Student: The target is a helix-turn-helix domain containing protein from an unclassified Paenibacillus.

Target sequence: MLERLKIYIACEDVNMIWDERDVLAFDSMWNEGLSIEDIAKSFDRDADEIALLIMDRARRGLIKNRPNGVFGRRMPA

Starting antibody Fv: VH: QVQLEQSGAEVKKPGSSVKVSCKASGPGSNSRYISWVRQAPGQGLEWMGRIDRYNGIANYAQKFQGRVTFTADKSTATSYMELRSLKSEDTAVYYCARKQILDGSRAMDVWGLGTTVTVSS VL: DIVMTQSPLSLPVIPGEPASISCRSSQSLISILGRNKLDWYLQKPGQSPQLLIYLASNRASGVPDRFSGSGSGTDFTLTISRVEAEDVGVYYCLQSLSLIRLTFGGGTKLEIK

Computed backbone of the complex, before any changes:
């Protein structure tokens, strides 16, 4: 009797497509220490999509860890 | 303030198609995503999908996959929803809405006035 | 798809009294960054929907502070501390955890007794 394993595809419900110019701009914003919320606002994208890009760029060695991680520097009001 | 202006009411026969337009104007009219939501008479809101206006990539709710097409003309700030093979069950008000970033997440805070589509023989 | 279940379906209220509307999801709406991806909308009679609450508890611009949202994970509540006549309409919750496959609750009609 053949049983097919159920397949789960992680993150299939988020937009993983980026313009390459925006990816380079993202790297600069990350290196400048902008918060994930400010980066999301800058690209008109959900912060979860920014979180996935961070992981991809970091795994490729194209961005480095920074002191405040994904939250970055909080600017005074 | 951004405003979404939708095309006028349509009366269609079963089996035909309808194309509803949604023109953005005012400050912030260049937002990236346009969503489409419909509401049959006396019924609740139903998500149809969204389009990314910059790259033309659309995502559709499963119910509409294969019957609906979203397009956008960035030069005119106008987005379109075309629903094909119309049935009487497609009689509804069709809304466009723009998703705006709020605290890093998107919400539909600007809605068009709606376009009534009536499908009858 | 994530199923959203609202209760009650109809909620008659006396002006000046509080009201609560429940929304439950078939799975947790907590995102990668720990946010509850649930919004609340009001559709007044003859009008387009309008945003009331985003990310479960944040009031949208211009929304009176008598409206508040609470809850987390799978259970969410919209509370109106003192209902006014202008609050009549149908209230909808919406999940946006699935960023390309959003789903609405079935709606709760608030009406004056």
């Amino acid at each position: 009797m053949l049983e097919r394993l159920k397949i789960y595809i992680a993150c299939e419900d988020v937009n993983m497509i980026w313009d390459e110019r925006d990816v380079l701009a993202f790297d600069s914003m990350w290196n400048e220490g902008l918060s994930i919320e400010d980066i999301a606002k800058s690209f008109d994208r959900d912060a979860d999509e920014i979180a996935l890009l961070i992981m991809d760029r970091a795994r490729r060695g194209l961005i480095k860890n920074r002191p405040n991680g994904v939250f970055g520097r909080r600017m005074p009001a | 303030q951004v405003q979404l202006e939708q095309s006028g009411a349509e009366v269609k026969k079963p089996g035909s198609s309808v194309k509803v337009s949604c023109k953005a104007s005012g400050p912030g009219s260049n937002s990236r995503y346009i969503s489409w939501v419909r509401q049959a008479p006396g019924q609740g809101l139903e998500w149809m999908g969204r389009i990314d206006r910059y790259n033309g990539i659309a995502n559709y709710a499963q119910k509409f996959q294969g019957r609906v097409t979203f397009t956008a003309d960035k030069s005119t700030a106008t987005s379109y929803m075309e629903l094909r093979s119309l049935k009487s069950e497609d009689t509804a008000v069709y809304y466009c809405a723009r998703k705006q970033i709020l605290d890093g997440s998107r919400a539909m805070d600007v809605w068009g006035l709606g376009t009534t589509v009536t499908v009858s023989s | 798809d994530i199923v959203m279940t609202q209760s009650p379906l109809s909620l008659p209220v006396i002006p000046g009294e509080p009201a609560s509307i429940s929304c439950r999801s078939s799975q947790s709406l907590i995102s990668i960054l720990g946010r509850n991806k649930l919004d609340w909308y009001l559709q007044k009679p003859g009008q387009s929907p309008q945003l009331l609450i985003y990310l479960a508890s944040n009031r949208a611009s211009g929304v009176p502070d008598r409206f508040s949202g609470s809850g987390s994970g799978t259970d969410f509540t919209l509370t109106i501390s003192r209902v006014e006549a202008e609050d009549v309409g149908v209230y909808y919750c919406l999940q946006s955890l699935s960023l390309i496959r959003l789903t609405f609750g079935g709606g709760t009609k608030l009406e004056i007794k």

Tutor: Every structure and binding effect here is inferred by computation, not measured.

Student: Numbering each chain sequentially, what do heavy S31Y and R106V do?

Tutor: The mutant ties with the starting design, our incumbent. Heavy position 31, in CDR-H1, only grazes target Asp44 as either residue. In CDR-H3, the arginine brushes target Asp44, Arg45 and Asp46, and valine only Asp46, so little contact is at stake.

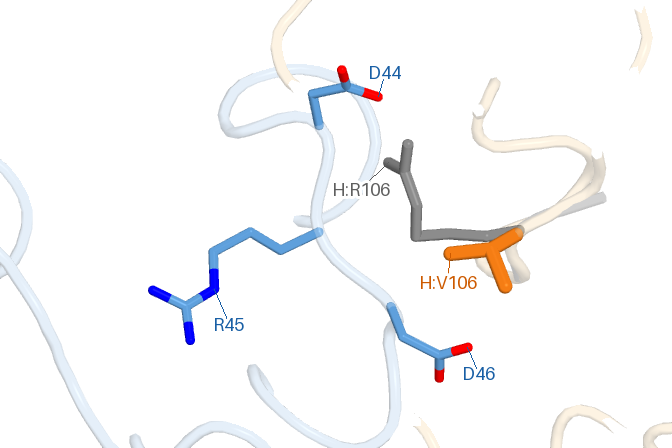
Heavy R106V, with the old side chain gray, the new one orange, and target Asp44, Arg45 and Asp46 blue. Dashes in these pictures mark polar contacts in a single prediction; some don't hold up in repeat predictions, and the text doesn't count them.

Student: What about heavy R106K with light I32H?

Tutor: They are predicted to destabilize the complex. Light Ile32 in CDR-L1 rests on target Leu52, a greasy contact that histidine may suit poorly. However, the mutant cannot be placed reliably, and neither mutation can be blamed alone.

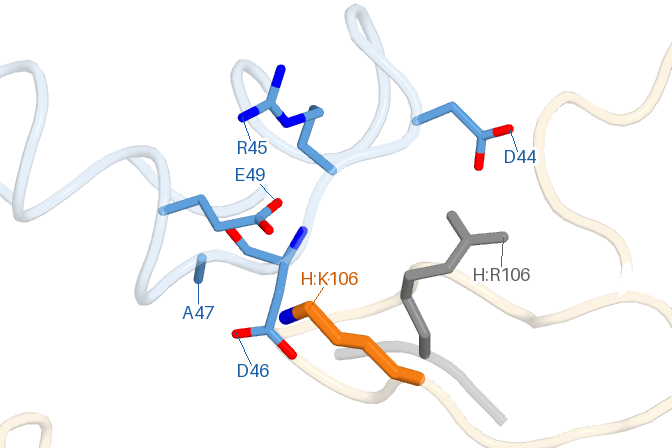
Heavy R106K laid onto the incumbent's pose, near target Asp44, Arg45 and Asp46.

Student: And heavy S31A alone?

Tutor: Predicted stability is essentially unchanged. Serine's faint touch on target Asp44 disappears, suggesting that its hydroxyl contributes little.

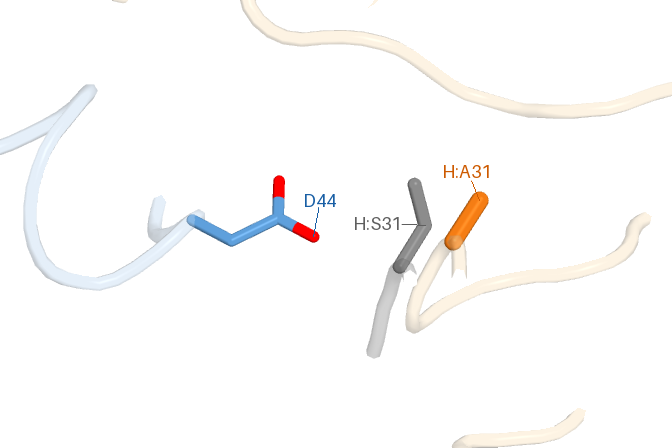
Heavy S31A beside target Asp44.

Student: How does the neighboring heavy R32K fare?

Tutor: It is level by the score. Lysine keeps the hydrogen bond from its backbone to target Asp44 and adds one to the backbone of target Phe43. Like arginine, it puts positive charge near target Arg45, so any repulsion probably remains.

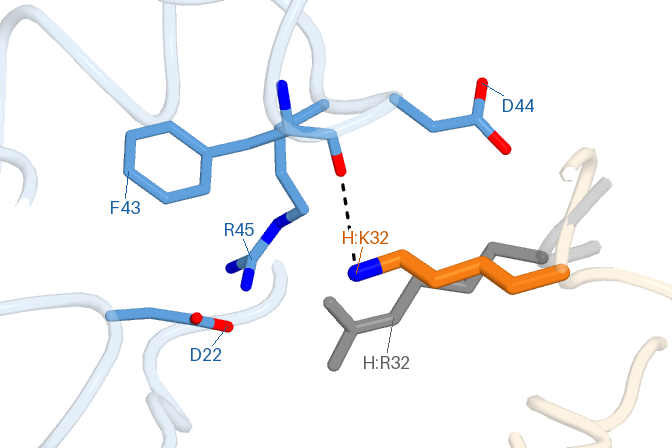
Heavy R32K with target Asp22, Phe43, Asp44 and Arg45.

Student: What happens with heavy I101R and light R35N?

Tutor: That mutant is inferior by the score. In the incumbent, heavy Ile101 in CDR-H3 lies against target Lys41, Asp44 and Arg45, while light Arg35 in CDR-L1 forms a salt bridge with target Glu37. Adding charge near basic residues or losing the bridge could hurt, but the mutant's pose is too uncertain to tell.

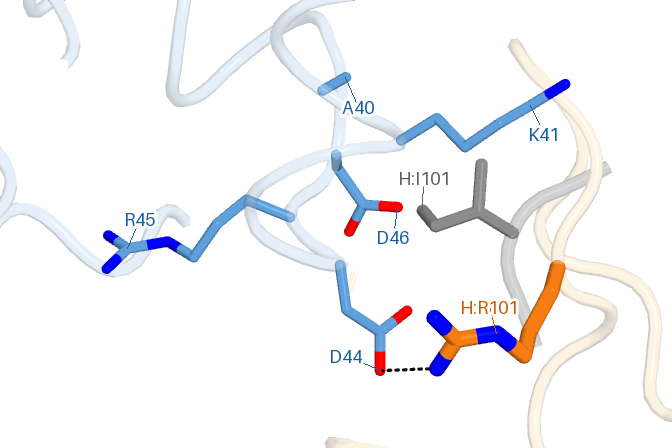
Heavy I101R among target Lys41, Asp44 and Arg45.

Student: And heavy R32L with light S98I?

Tutor: The score hardly moves, though the pose shifts. Leucine retains the backbone hydrogen bond to target Asp44, which needs no particular side chain, and light position 98 in CDR-L3 still leans on target Asp13. Removing the charge near target Arg45 brings no net gain in this pairing.

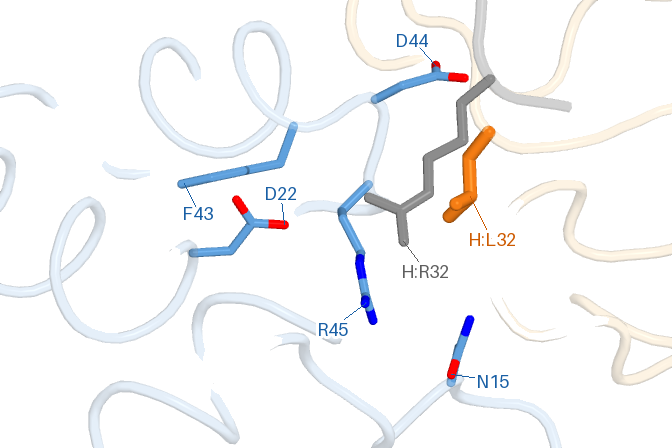
Heavy R32L near target Phe43, Asp44 and Arg45.

Student: What do light S98G and L99T do?

Tutor: They are predicted to stabilize the complex, and both enter the incumbent. Glycine largely gives up serine's contact with target Asp13. Threonine preserves leucine's backbone pairing with that aspartate and its packing against target Val14 and Asp46, while adding hydrogen bonds to target Glu49 and the backbone of target Asn15. A hydroxyl plausibly suits these polar surroundings, although its effect is not isolated.

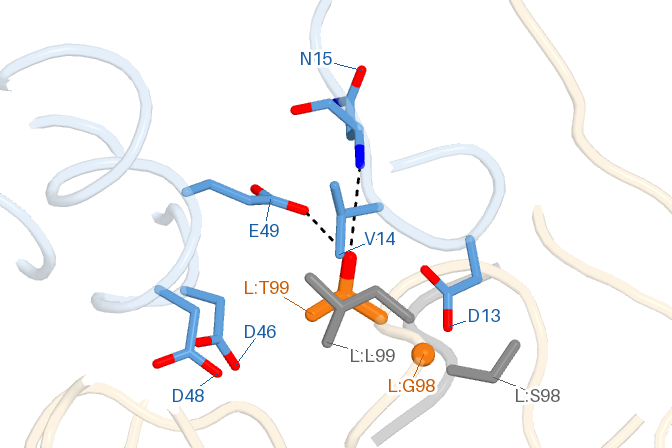
Light L99T and S98G with target Asp13, Val14, Asn15, Asp46 and Glu49.

Student: How about light L33P in CDR-L1?

Tutor: By the score, it is inferior. Leucine nestles against target Ile36, Ala47 and Ala51, whereas proline meets target Glu37 in a shifted pose. Hydrogen bonds from heavy Gly104 to target Ala47 and light Ser31 to target Asp48 also vanish. Proline probably covers the nonpolar patch poorly and may distort the loop.

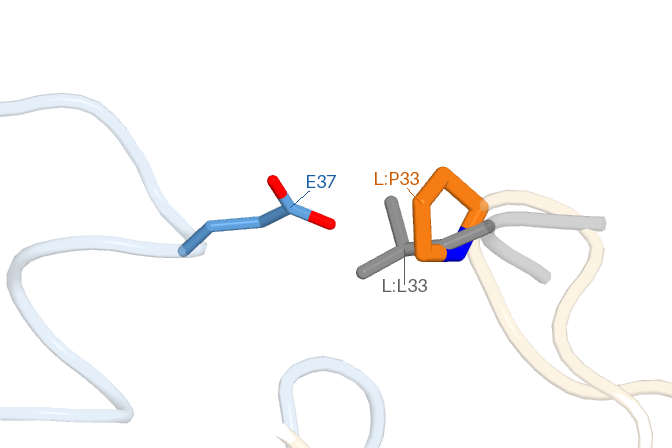
Light L33P near target Glu37, with the old binder laid onto the new pose.

Student: And heavy Y33P with light K37H?

Tutor: This pair is predicted to destabilize the complex greatly. It removes the CDR-H1 ring lying against target Asp44 and Arg45, and the CDR-L1 lysine that forms salt bridges with target Asp46 and Asp48. Proline restricts the backbone, and histidine is shorter than lysine and mostly neutral. Either could matter, but there is no dependable pose to consult.

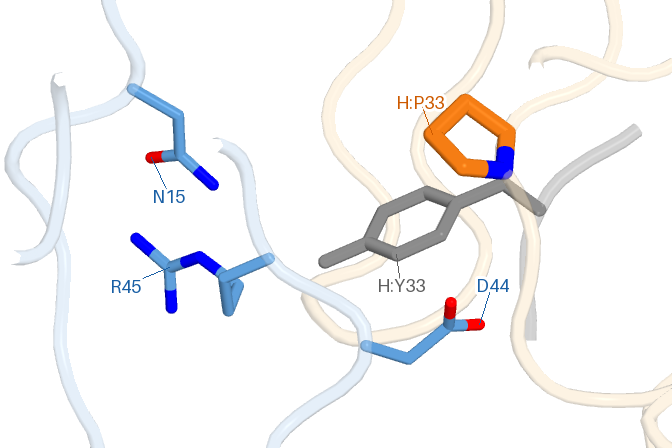
Heavy Y33P with target Asn15, Asp44 and Arg45.

Student: What comes of light S31Y and R101Y?

Tutor: The result is inferior by the score. Light Ser31's hydrogen bond to target Asp48 becomes simple packing, light Arg101's salt bridge from CDR-L3 to target Glu12 becomes a glancing touch, and the pose moves. These carboxylates may prefer their original partners, though the two effects cannot be separated.

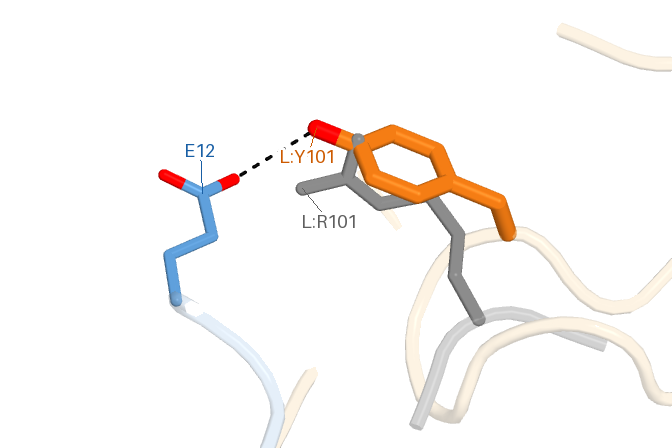
Light R101Y beside target Glu12, with the old binder laid onto the new pose.

Student: What about heavy S105T with light R35Q?

Tutor: It is a draw by the score. Heavy position 105 in CDR-H3 goes from skimming target Asp46 to skimming Asp44. Light Arg35 only brushes target Glu37 and Ala47 in this incumbent, which may explain why glutamine can lose contact without evident cost.

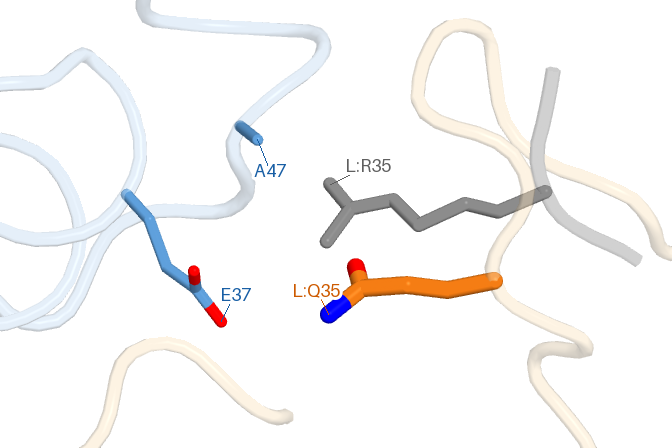
Light R35Q with target Glu37 and Ala47.

Student: And heavy Y33R with light L33I?

Tutor: Together they are predicted to destabilize the complex. Arginine trades tyrosine's packing for a hydrogen bond to the backbone of target Asp44, bringing like charge near target Arg45. Isoleucine keeps target Ile36 and Ala47 but exchanges Ala51 for Glu37 and Phe71. Light Ser31 and Lys37 also lose their bonds to target Asp48, so both repulsion and lost polar contacts are plausible causes.

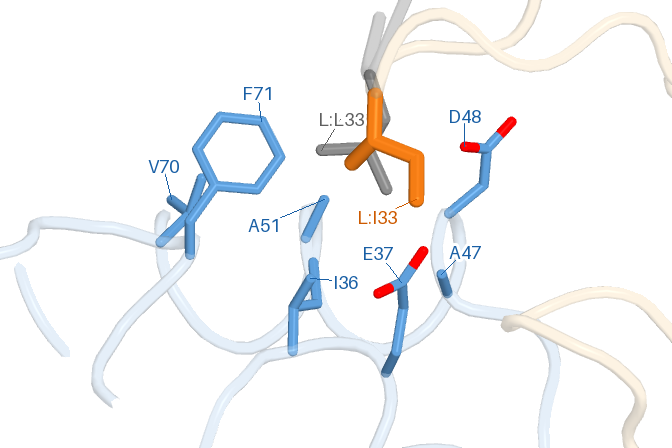
Light L33I among target Ile36, Glu37, Ala47, Ala51 and Phe71.

Student: How do heavy N55L and I101L fare?

Tutor: The mutant is superior by the score and becomes the incumbent. In CDR-H2, asparagine has no lasting contact, whereas leucine reaches target Ile17 and Asp19. Heavy position 101, meanwhile, lets go of target Ala40 and Lys41. New nonpolar contact with target Ile17 may outweigh that loss, but hydrogen bonds elsewhere also rearrange, and neither mutation is tested alone.

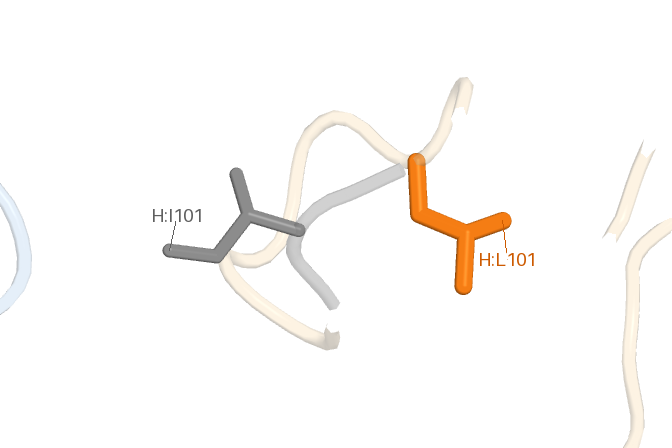
Heavy I101L, with the old binder laid onto the new pose and no target residue close enough to draw.

Student: What do heavy I57F and light L97F change?

Tutor: Predicted stability stays about the same. Heavy position 57 in CDR-H2 sits against target Ile17 either way. Light position 97 in CDR-L3 stays peripheral, grazing target Asp13 and Asp48 instead of Val14 and Asp48. The rings seem to add little.

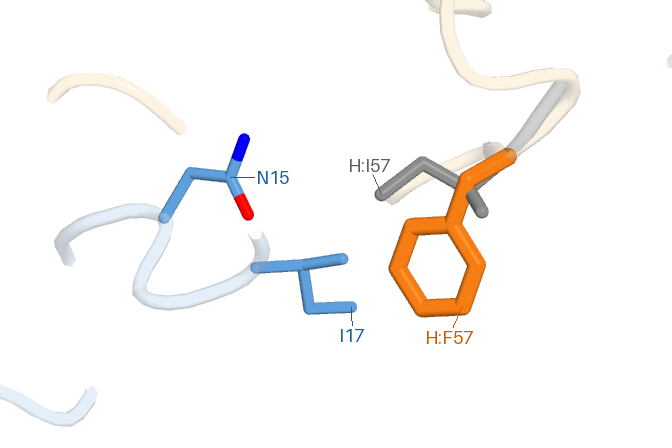
Heavy I57F beside target Asn15 and Ile17.

Student: And heavy R32Y with heavy L55W?

Tutor: That mutant is far inferior by the score. The incumbent's arginine bonds to the backbone of target Phe43, and its leucine fits against target Ile17 and Asp19. Bulky rings might crowd either site, but without a trustworthy pose this is conjecture.

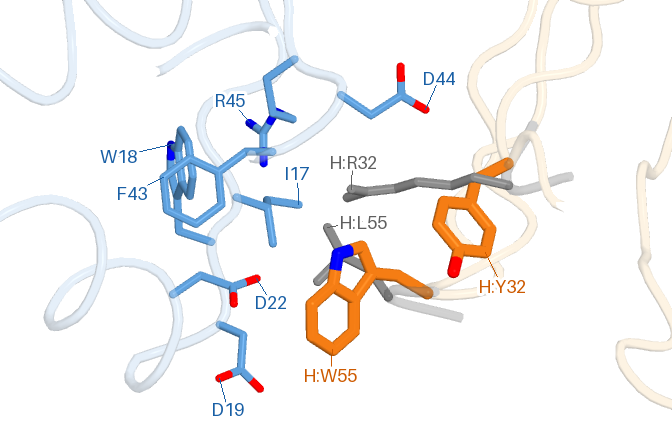
Heavy L55W and R32Y with target Ile17, Asp19, Phe43 and Arg45.

Student: What does heavy R106L do?

Tutor: It is predicted to stabilize the complex and is kept. In this incumbent, arginine packs against target Asp44 and Arg45, bonds to their backbones and forms a salt bridge with Asp44. Leucine merely grazes target Asp44 and Asp46, so local contacts do not explain the gain. It may be indirect: heavy Leu101 now meets target Ala40 and Lys41, and heavy Tyr33 regains packing on target Asp44. The earlier tie involving valine cautions that removing this charge need not always help.

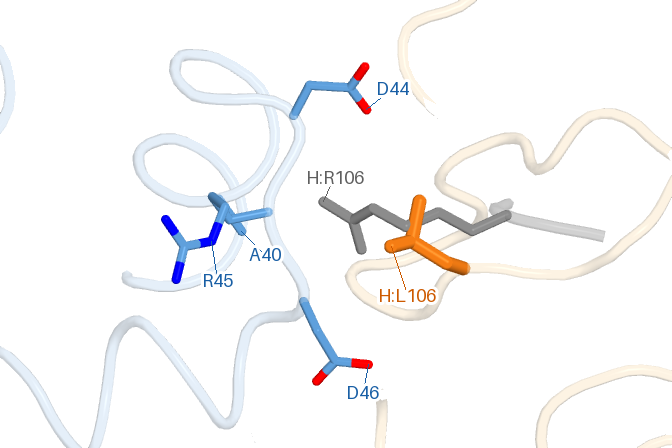
Heavy R106L with target Ala40, Asp44, Arg45 and Asp46.

Student: Which design is best overall?

Tutor: The one carrying light S98G and L99T with heavy N55L, I101L and R106L. It is far superior to the start by the score, with moderate confidence in its predicted interface.

Final sequence: VH: QVQLEQSGAEVKKPGSSVKVSCKASGPGSNSRYISWVRQAPGQGLEWMGRIDRYLGIANYAQKFQGRVTFTADKSTATSYMELRSLKSEDTAVYYCARKQLLDGSLAMDVWGLGTTVTVSS VL: DIVMTQSPLSLPVIPGEPASISCRSSQSLISILGRNKLDWYLQKPGQSPQLLIYLASNRASGVPDRFSGSGSGTDFTLTISRVEAEDVGVYYCLQSLGTIRLTFGGGTKLEIK

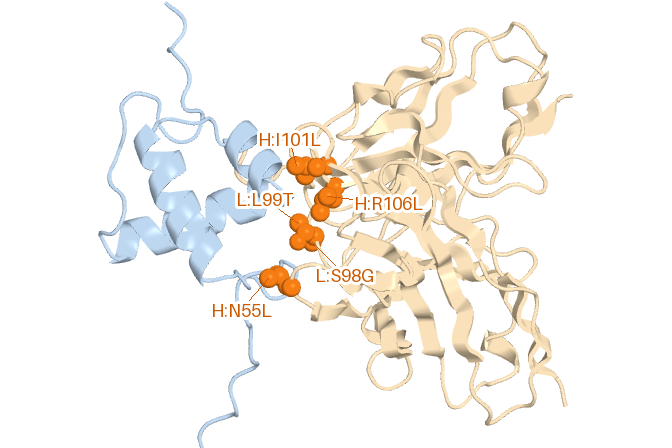
The whole final complex, with the target pale blue, the binder pale orange and side chains that differ from the start as orange spheres.

Student: What does this target want from a binder?

Tutor: The predictions favor polar partners for its acidic residues: positive light Lys37 for target Asp46 and Asp48, positive light Arg101 for target Glu12, and small hydroxyls at light Ser31 and Thr99 for target Asp48 and Glu49, respectively. The best model also pairs backbones, joining light Thr99 and Ile100 to target Asp13, and heavy Gly104 to target Ala47.

Around these, they favor aliphatic packing: light Leu33 on target Ile36, Ala47 and Ala51, heavy Leu55 and Ile57 on target Ile17, and heavy Leu101 on target Ala40 and Lys41. Heavy Tyr33 supplies a ring against target Asp44, heavy Tyr54 bonds to target Asp22, and in this setting leucine is preferred to arginine at heavy 106.

They disfavor proline at light 33. Less certainly, because the mutations come in pairs, they argue against proline at heavy 33, new positive charge near target Arg45, aromatics at heavy 32 and 55 together, and giving up the salt bridges of light Lys37 and Arg101.